The target, a UrcA family protein from an Alphaproteobacteria bacterium: MSRQLTLQATLILFLSAGPSAACDPEEMINELRAQCRDAITSAVTLIEPLKPALAAPDRNTVESKIKEATELCNSDKYSDGYTVTAKLARFIGHLEARSGIAPQL

The starting binder, a 116-residue nanobody: EVQLVESGGGQVETGGSLRLSCQASGSLSSLISVAWFRQRPGKEREFVATIYISFDVKTYGSSVKGRFTISRDNAKSTVYLQMNSLKPEDTAVYYCYAQRRNGNSWGQGTQVTVSS

Predicted structure:
Amino acid sequence: MSRQLTLQATLILFLSAGPSAACDPEEMINELRAQCRDAITSAVTLIEPLKPALAAPDRNTVESKIKEATELCNSDKYSDGYTVTAKLARFIGHLEARSGIAPQL
Amino acid sequence: EVQLVESGGGQVETGGSLRLSCQASGSLSSLISVAWFRQRPGKEREFVATIYISFDVKTYGSSVKGRFTISRDNAKSTVYLQMNSLKPEDTAVYYCYAQRRNGNSWGQGTQVTVSS
Repeated sequence: MSRQLTLQATLILFLSAGPSAACDPEEMINELRAQCRDAITSAVTLIEPLKPALAAPDRNTVESKIKEATELCNSDKYSDGYTVTAKLARFIGHLEARSGIAPQL
Repeated sequence: EVQLVESGGGQVETGGSLRLSCQASGSLSSLISVAWFRQRPGKEREFVATIYISFDVKTYGSSVKGRFTISRDNAKSTVYLQMNSLKPEDTAVYYCYAQRRNGNSWGQGTQVTVSS
């Protein structure tokens, strides 16, 4: 346990004064939240080719999952946020298959 | 590259209202999302609100939910942040942030000061 903290402190000292902010708990929490939200945005980009044919029930599902994942990210429930985001991406893949659109990889 | 220009900042009393604008240099339809972030004195930037352009899906930070509303006007290529029931804790520089498939952009920021 302490060996990893010692290595991190050593690396910070060798990188001069700039990296000292990287150990700030508020900064780390904000980074975790941002990464969680960026995953949502990445999933949302997959929907754009489907938008012209997206029926109201499917749109409502997409909207609901975006809101759910965002609330989890903002509540610091990152694992749950990523899980909902993965389910959203899976749903989008289902829509692609129904529409005859090749998967976006 | 999209350019973002914030406006509408200023001073307002506690309990007051203010509307921020973020004008994009191109059509909003080219953007995936537009968000507002703020930086309070001595703090890191924090999330305020996002709008996902294609679906008009809006999400909010817990500290502003129920008080702030994000919206847009496609004809003006502008995203708004309506801020109601303002508190001294809302004093910050507010930044507009946009995501595209091929990059992200920040605005210059606009100061909001809420006096007691």

The site is a helical surface of the target. Hydrophobic Val44, Ile47 and Ile66 lie among threonines 41, 45 and 70 and charged residues such as Arg37, Glu48, Lys51 and Glu71. The nanobody meets it with all three CDR loops and some framework residues. Numbering runs sequentially along each chain rather than following an antibody scheme.

Every structure and change in binding described here is computed, not measured. Each variant is built from and compared with the parent, the best design up to that point.

## Variant 1: Y52L

The binder's Tyr52, in CDR2, rests against the target's Val44 and Ile66. With leucine there, computed binding goes down sharply, and the model finds no reliable pose. Leucine is hydrophobic too, so the patch probably calls for something more, such as the reach and flat face of a ring.

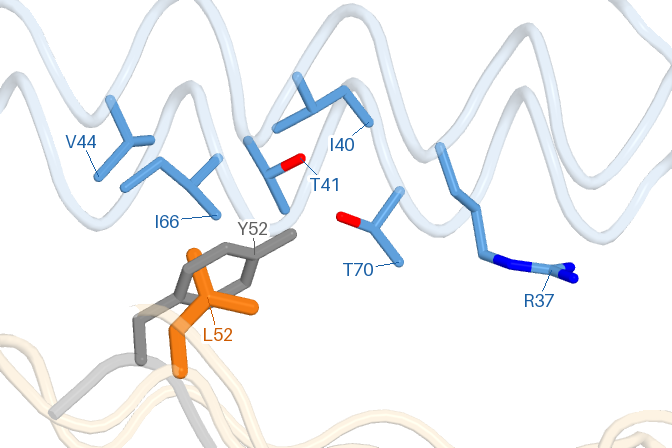
Y52L near the target's Val44, Ile66 and Thr70, with the old side chain in gray, the new one in orange and target residues in blue. Here and below, any dashes link polar atoms that lie close in one sampled model; the discussion ignores those that don't recur across predictions.

## Variant 2: S33R and V57L

The binder's Ser33, in CDR1, has no steady partner, while Val57, in CDR2, lies against the target's Glu63, Ile66 and Lys67. The pair of replacements brings a large predicted loss and an uncertain pose. Arginine might be repelled by the target's Arg37, or leucine might crowd valine's space.

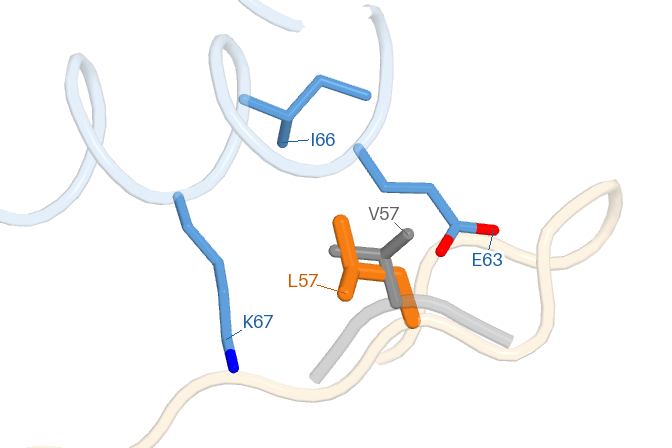
V57L beside the target's Glu63, Ile66 and Lys67.

## Variant 3: Y52E

Glutamate replaces the binder's Tyr52, which covers the target's Val44 and Ile66. This variant is a poorer predicted binder, with no dependable pose. Burying a charge against hydrocarbon is probably costly, though the contacts do not explain why the loss is smaller than with leucine.

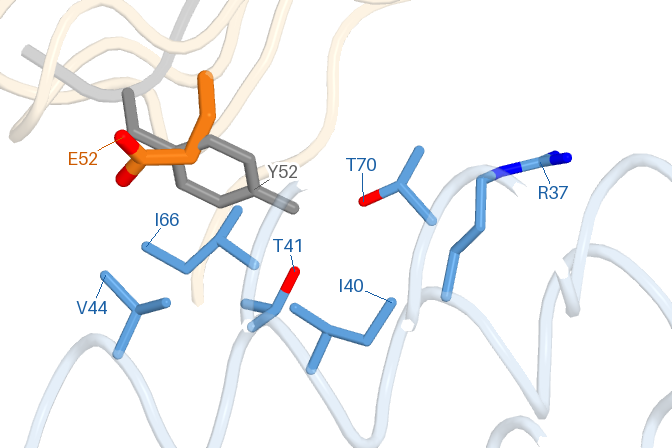
Y52E with the target's Ile40, Val44, Ile66 and Thr70.

## Variant 4: F55R and K58R

Both replacements fall in CDR2, where Phe55 leans on the target's Ile47 and Lys58 only grazes the target's Lys67. The modelled interaction gets much weaker, and the binder cannot be placed with confidence. K58R conserves charge, so putting a charge in place of the ring beside Ile47 is the likelier cause, although neither change is tested alone.

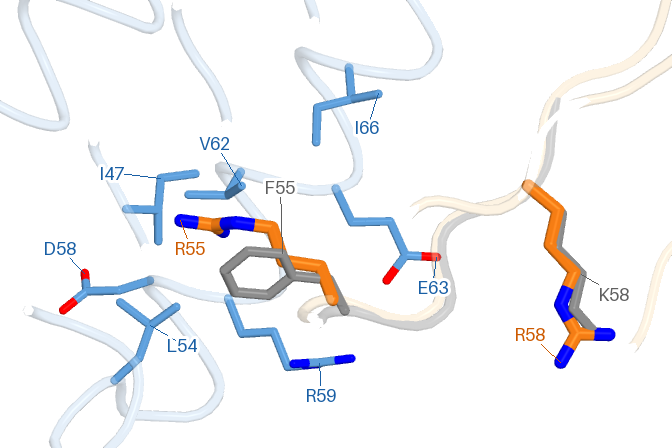
F55R and K58R, laid onto the parent's pose, near the target's Ile47, Arg59 and Val62.

## Variant 5: F55Y and V57L

The binder's Phe55, against the target's Ile47, gains a hydroxyl, and Val57, against Glu63, Ile66 and Lys67, grows by one carbon. The variant is predicted to bind far worse and has no trustworthy pose. Both changes are modest, which suggests a tight fit. V57L also appears in variant 2, making it a suspect without proving the case.

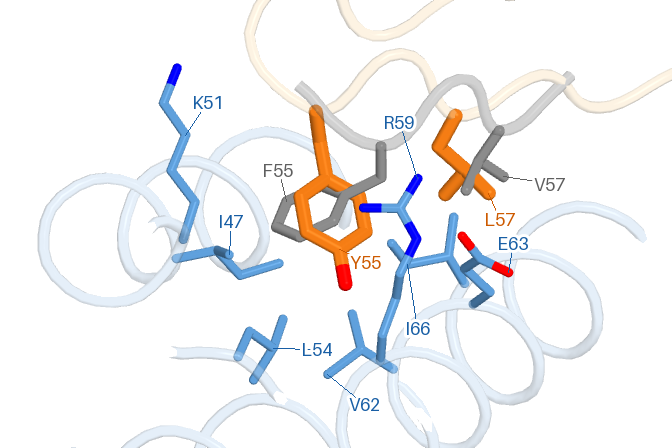
F55Y and V57L among the target's Ile47, Val62, Glu63 and Ile66.

## Variant 6: I32M and T59S

In CDR1, Ile32 contacts the target's Thr41 and Thr45; in CDR2, Thr59 meets the target's Thr70. Computed binding falls steeply with these replacements, leaving the pose unresolved. Each removes a beta-branched side chain, whose compact, restricted shape may help it sit against a helix.

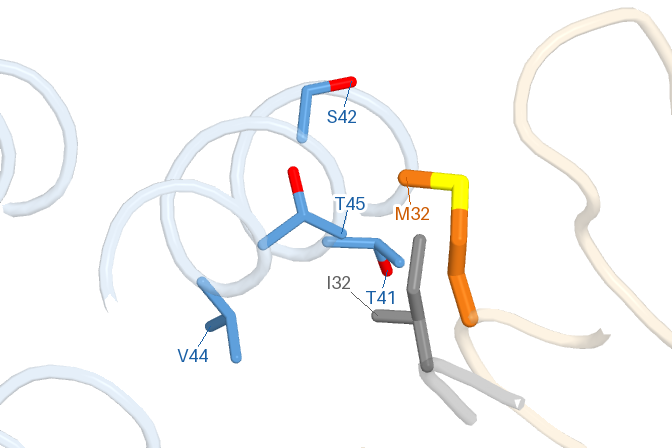
I32M next to the target's Thr41, Val44 and Thr45.

## Variant 7: Y52N and D56Y

CDR2 gives up the tyrosine that lies on the target's Val44 and Ile66 and acquires one at Asp56, which has no steady contact. The result is a large predicted loss, without a credible pose. Small, polar asparagine probably cannot cover the hydrophobic patch, and a ring elsewhere in the loop does not appear to compensate.

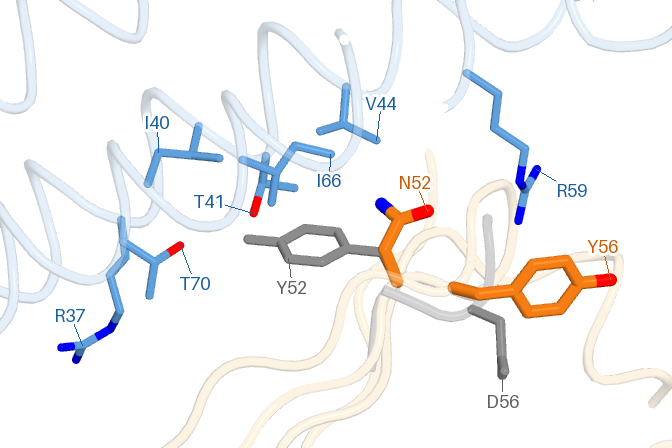
Y52N and D56Y, laid onto the parent's pose, with the target's Val44, Arg59 and Ile66.

## Variant 8: F55K and V57D

Charges replace the binder's Phe55, on the target's Ile47, and Val57, on Glu63, Ile66 and Lys67. This is a much poorer predicted binder, and its placement is uncertain. Aspartate could in principle pair with Lys67, but it would also approach Glu63, and both replacements likely strip nonpolar cover from an isoleucine.

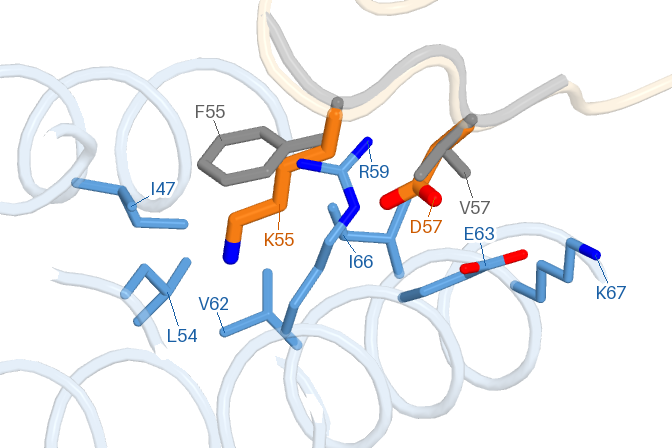
F55K and V57D, laid onto the parent's pose, near the target's Ile47, Glu63, Ile66 and Lys67.

## Variant 9: Y52K and S54G

Alongside Tyr52, on the target's Val44 and Ile66, this variant changes CDR2's Ser54, which hydrogen-bonds to the target's Glu48 and touches Lys51. The modelled interaction weakens greatly, and no convincing pose emerges. Losing the ring could be enough, given the earlier results, but glycine also removes the hydroxyl and may loosen the loop.

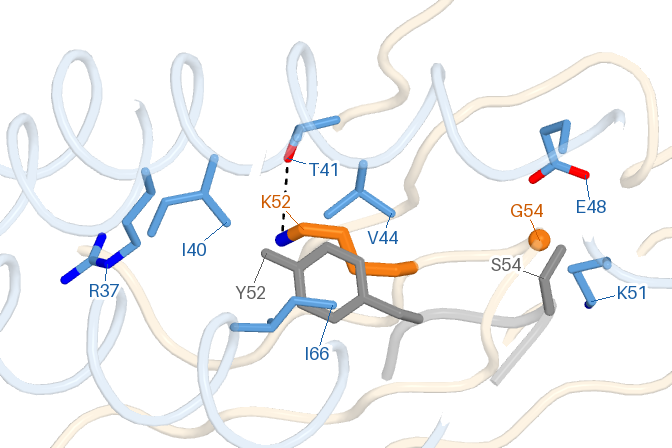
Y52K and S54G with the target's Val44, Glu48, Lys51 and Ile66.

## Variant 10: R100G and N104P

Neither Arg100 nor Asn104, both in CDR3, holds a steady contact with the target. After their replacement, computed binding is about the same, and the parent is kept. Glycine and proline make no lasting contacts either. These side chains seem dispensable here, although opposing effects could cancel.

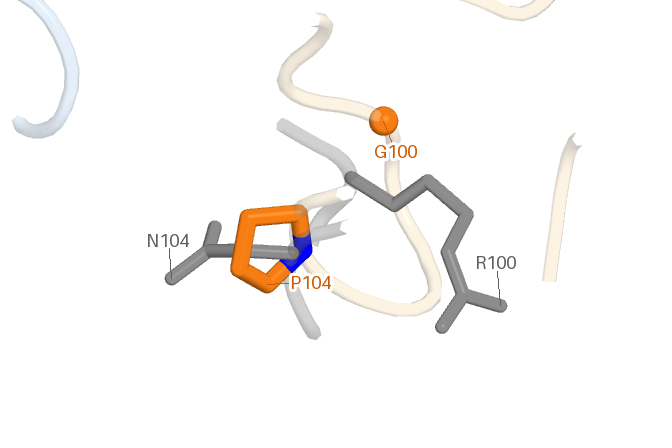
R100G and N104P, with no target residue close enough to draw.

## Variant 11: R101K

Arg101, in CDR3, hydrogen-bonds to the backbone of the target's Thr45. With lysine, predicted binding is essentially unchanged, so the parent stays. Lys101 finds no steady partner, the pose shifts, and the binder's Ser54 leaves the target's Lys51. The lost hydrogen bond apparently contributes little, as is common for exposed bonds that compete with water.

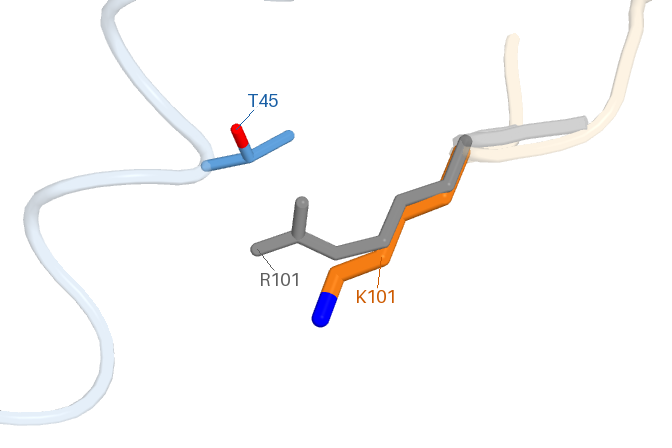
R101K near the target's Thr45, with the old binder laid onto the new pose.

## Variant 12: F55M and K58M

Methionine replaces both the binder's Phe55, which lies on the target's Ile47, and Lys58, which brushes Lys67. The variant is a better predicted binder and becomes the parent.

Met55 keeps Ile47, also reaches the target's Leu54, Arg59 and Val62, and forms a backbone hydrogen bond with Arg59. Met58 still only brushes Lys67, while the binder's Tyr60 gains a backbone hydrogen bond with the target's Asn74. A flexible, nonpolar chain may follow this surface better than a rigid ring. Removing a positive charge near Lys67 could also help, so the credit belongs to the pair.

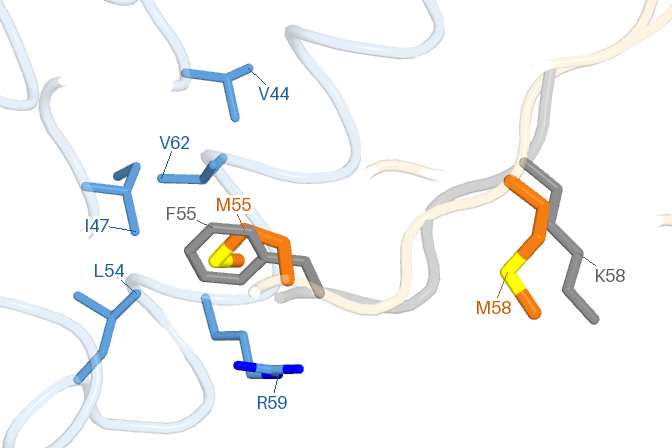
F55M and K58M with the target's Ile47, Leu54, Arg59 and Val62.

## Variant 13: S33D and S54R

In the current parent, Ser33 makes slight contact with the target's Thr41, and Ser54 hydrogen-bonds to Glu48 and touches Lys51. Replacing both gives a predicted gain, and the two changes are carried forward.

Asp33 forms a salt bridge with the target's Arg37. Arg54 lies along Glu48, forms a salt bridge with it and makes a backbone hydrogen bond with Lys51. The pose shifts: the binder's Tyr52 now hydrogen-bonds to Thr70, Met55 trades the target's Leu54 and Arg59 for Glu48 and Lys51, and framework Phe47 leaves Arg37. Matching opposite charges is a plausible explanation, though the two contributions cannot be separated.

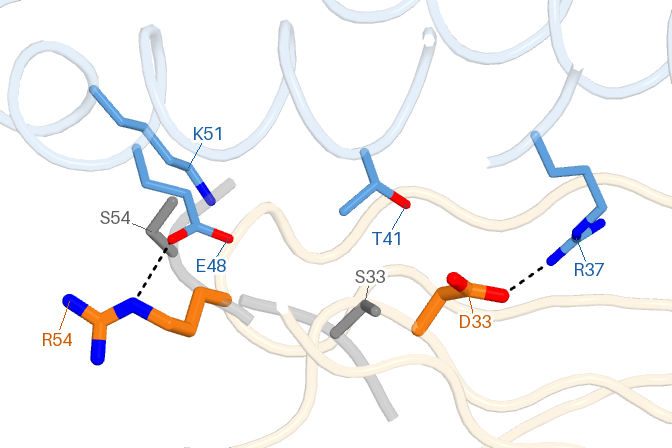
S33D and S54R with the target's Arg37, Thr41, Glu48 and Lys51.

## Variant 14: M55R and Y97P

The binder's Met55 now lies against the target's Ile47, Glu48, Lys51 and Ile66, while Tyr97, at the base of CDR3, skims Arg37. This variant is predicted to bind much worse and lacks a reliable pose. As in variants 4 and 8, a positive charge at 55 may suit Ile47 poorly. Proline could also distort the strand leading into CDR3.

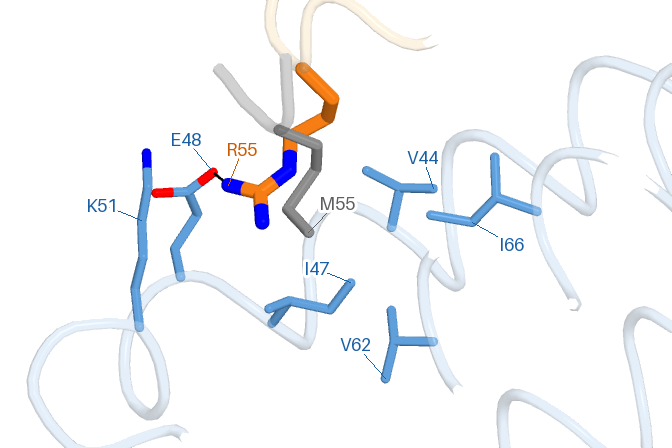
M55R among the target's Ile47, Glu48, Lys51 and Ile66.

## Variant 15: R54M and Y97T

These replacements remove the binder's Arg54, paired with the target's Glu48, and Tyr97, at the edge of Arg37. Computed binding goes down by a wide margin.

Met54 touches the target's Ile47, Glu48 and Lys51 and keeps the backbone hydrogen bond, while Thr97 has no steady partner. The binder's Arg101 takes up a salt bridge with Glu48, Phe37 meets Arg37, and Met55 moves from Glu48 and Lys51 toward the target's Leu54. The new contacts apparently fail to make up for the lost ones, though Y97T may share the blame.

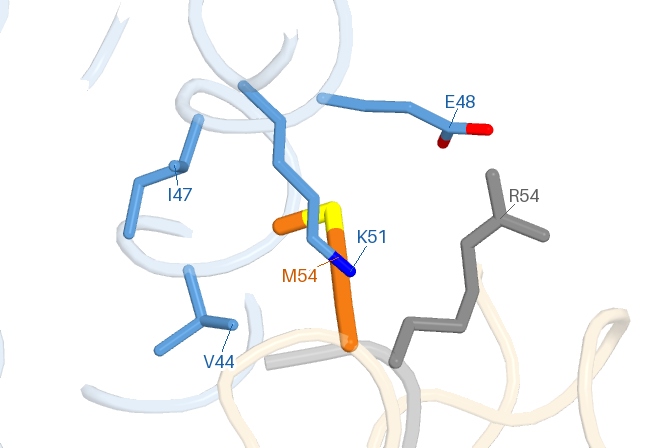
R54M beside the target's Val44, Ile47, Glu48 and Lys51.

## Variant 16: R54L

Here only the binder's Arg54 changes, giving up its charge beside the target's Glu48. A large predicted loss follows. Leucine makes the same contacts as Met54 did, Arg101 again pairs with Glu48, and Met55 again loses Glu48 and Lys51. This isolates position 54: a nonpolar residue probably crowds the carboxylate without satisfying it, and may displace Met55.

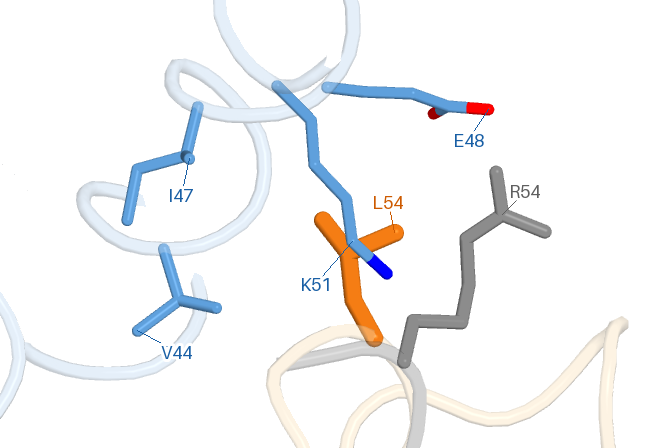
R54L beside the target's Val44, Ile47, Glu48 and Lys51.

## Variant 17: Y52Q and R101L

The binder's Tyr52 now covers the target's Ile40, Val44, Ile66 and Thr70 and hydrogen-bonds to Thr70, whereas Arg101 scarcely reaches Thr45. With both replaced, the modelled interaction is far weaker and the pose is in doubt. Glutamine can form hydrogen bonds but lacks the ring's broad surface, which is the likelier problem. Leucine's effect at 101 is not isolated.

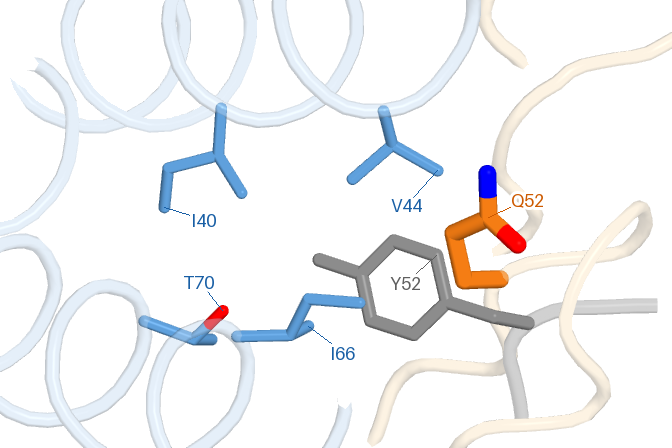
Y52Q with the target's Ile40, Val44, Ile66 and Thr70.

## Variant 18: T50V and V57A

In CDR2, Thr50 lightly touches the target's Arg37 and Thr70, and Val57 rests on Glu63 and Lys67. The variant is a far poorer predicted binder, with no settled pose. Valine keeps threonine's shape but removes a hydroxyl near polar groups, and alanine may leave a gap at 57. Either could account for the loss.

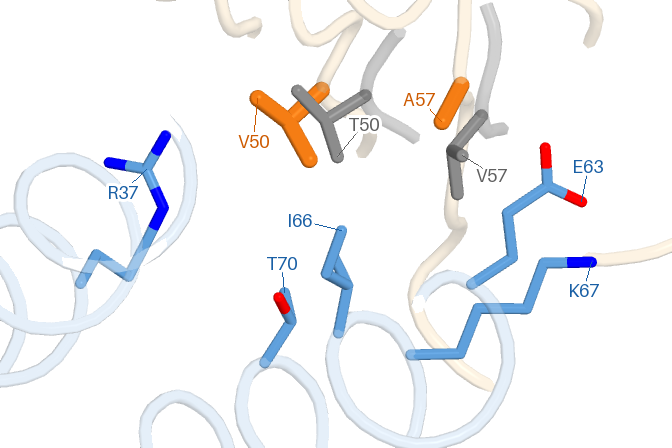
T50V and V57A near the target's Arg37, Glu63, Lys67 and Thr70.

## Variant 19: R100G

In this parent, CDR3's Arg100 makes only glancing contact with the target's Thr41. With glycine, computed binding goes up, and the replacement is kept.

Gly100 has no steady contact itself. Elsewhere, the binder's Thr50 gains a hydrogen bond to the target's Arg37 and Arg101 a salt bridge with Glu48, while Gln99 loses a hydrogen bond to Asp38. Glycine may let the loop settle differently. The same replacement made no clear difference in variant 10, but there it came with N104P and a different parent.

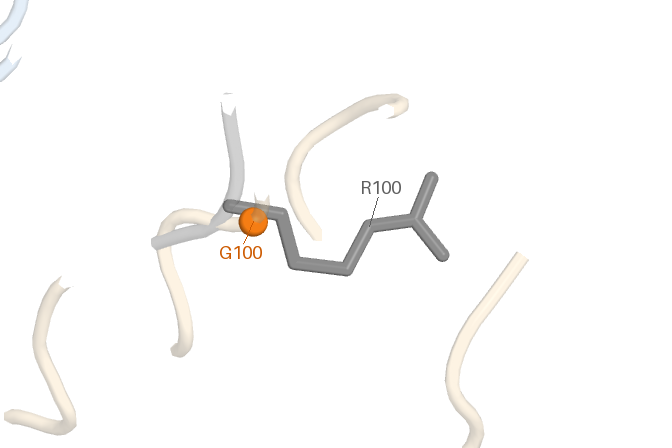
R100G, with no target residue near enough to be shown.

## The resulting design

Variant 19 is the best overall, carrying S33D, S54R, F55M, K58M and R100G. It is predicted to bind far better than the starting nanobody, and its interface is modelled with confidence.

Its sequence: EVQLVESGGGQVETGGSLRLSCQASGSLSSLIDVAWFRQRPGKEREFVATIYIRMDVMTYGSSVKGRFTISRDNAKSTVYLQMNSLKPEDTAVYYCYAQGRNGNSWGQGTQVTVSS

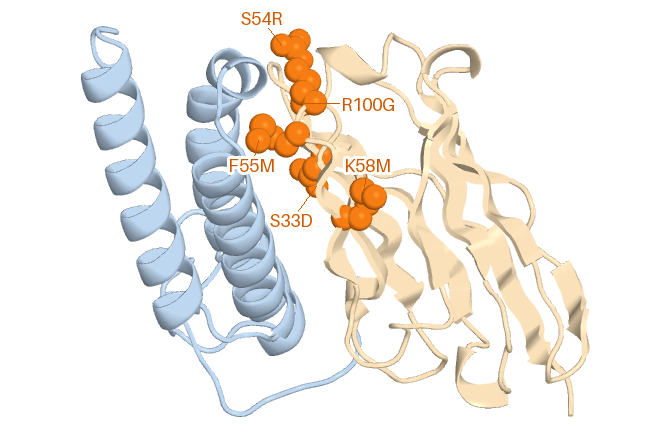
The whole final complex, with the target in pale blue, the binder in pale orange and side chains that differ from the start as orange spheres.

## What this target wants from a binder

The predictions favor an interface built around CDR2. Tyrosine at 52 covers the target's Ile40, Val44 and Ile66 and hydrogen-bonds to Thr70, and every variant lacking it is predicted to bind worse. Flexible, nonpolar methionine at 55 suits Ile47, and compact valine at 57 fits against Glu63, Ile66 and Lys67. The binder's Ile32 and Thr59 add packing against the target's threonines. For 32, 55, 57 and 59, the evidence comes only from paired replacements.

Around this core, the predictions favor complementary polar groups: the binder's Asp33 and Thr50 at the target's Arg37, Arg54 and Arg101 at Glu48, and framework Lys65 at Glu71. In the final model Arg101 supplies the salt bridge to Glu48, while Arg54 lies against it. Position 100 needs no side chain, and glycine is preferred there in this setting.

The changes to avoid, according to the predictions, are removing the ring at 52 and putting a nonpolar residue at 54. Less certainly, they also disfavor a positive charge at 55 and a larger, smaller or charged residue at 57.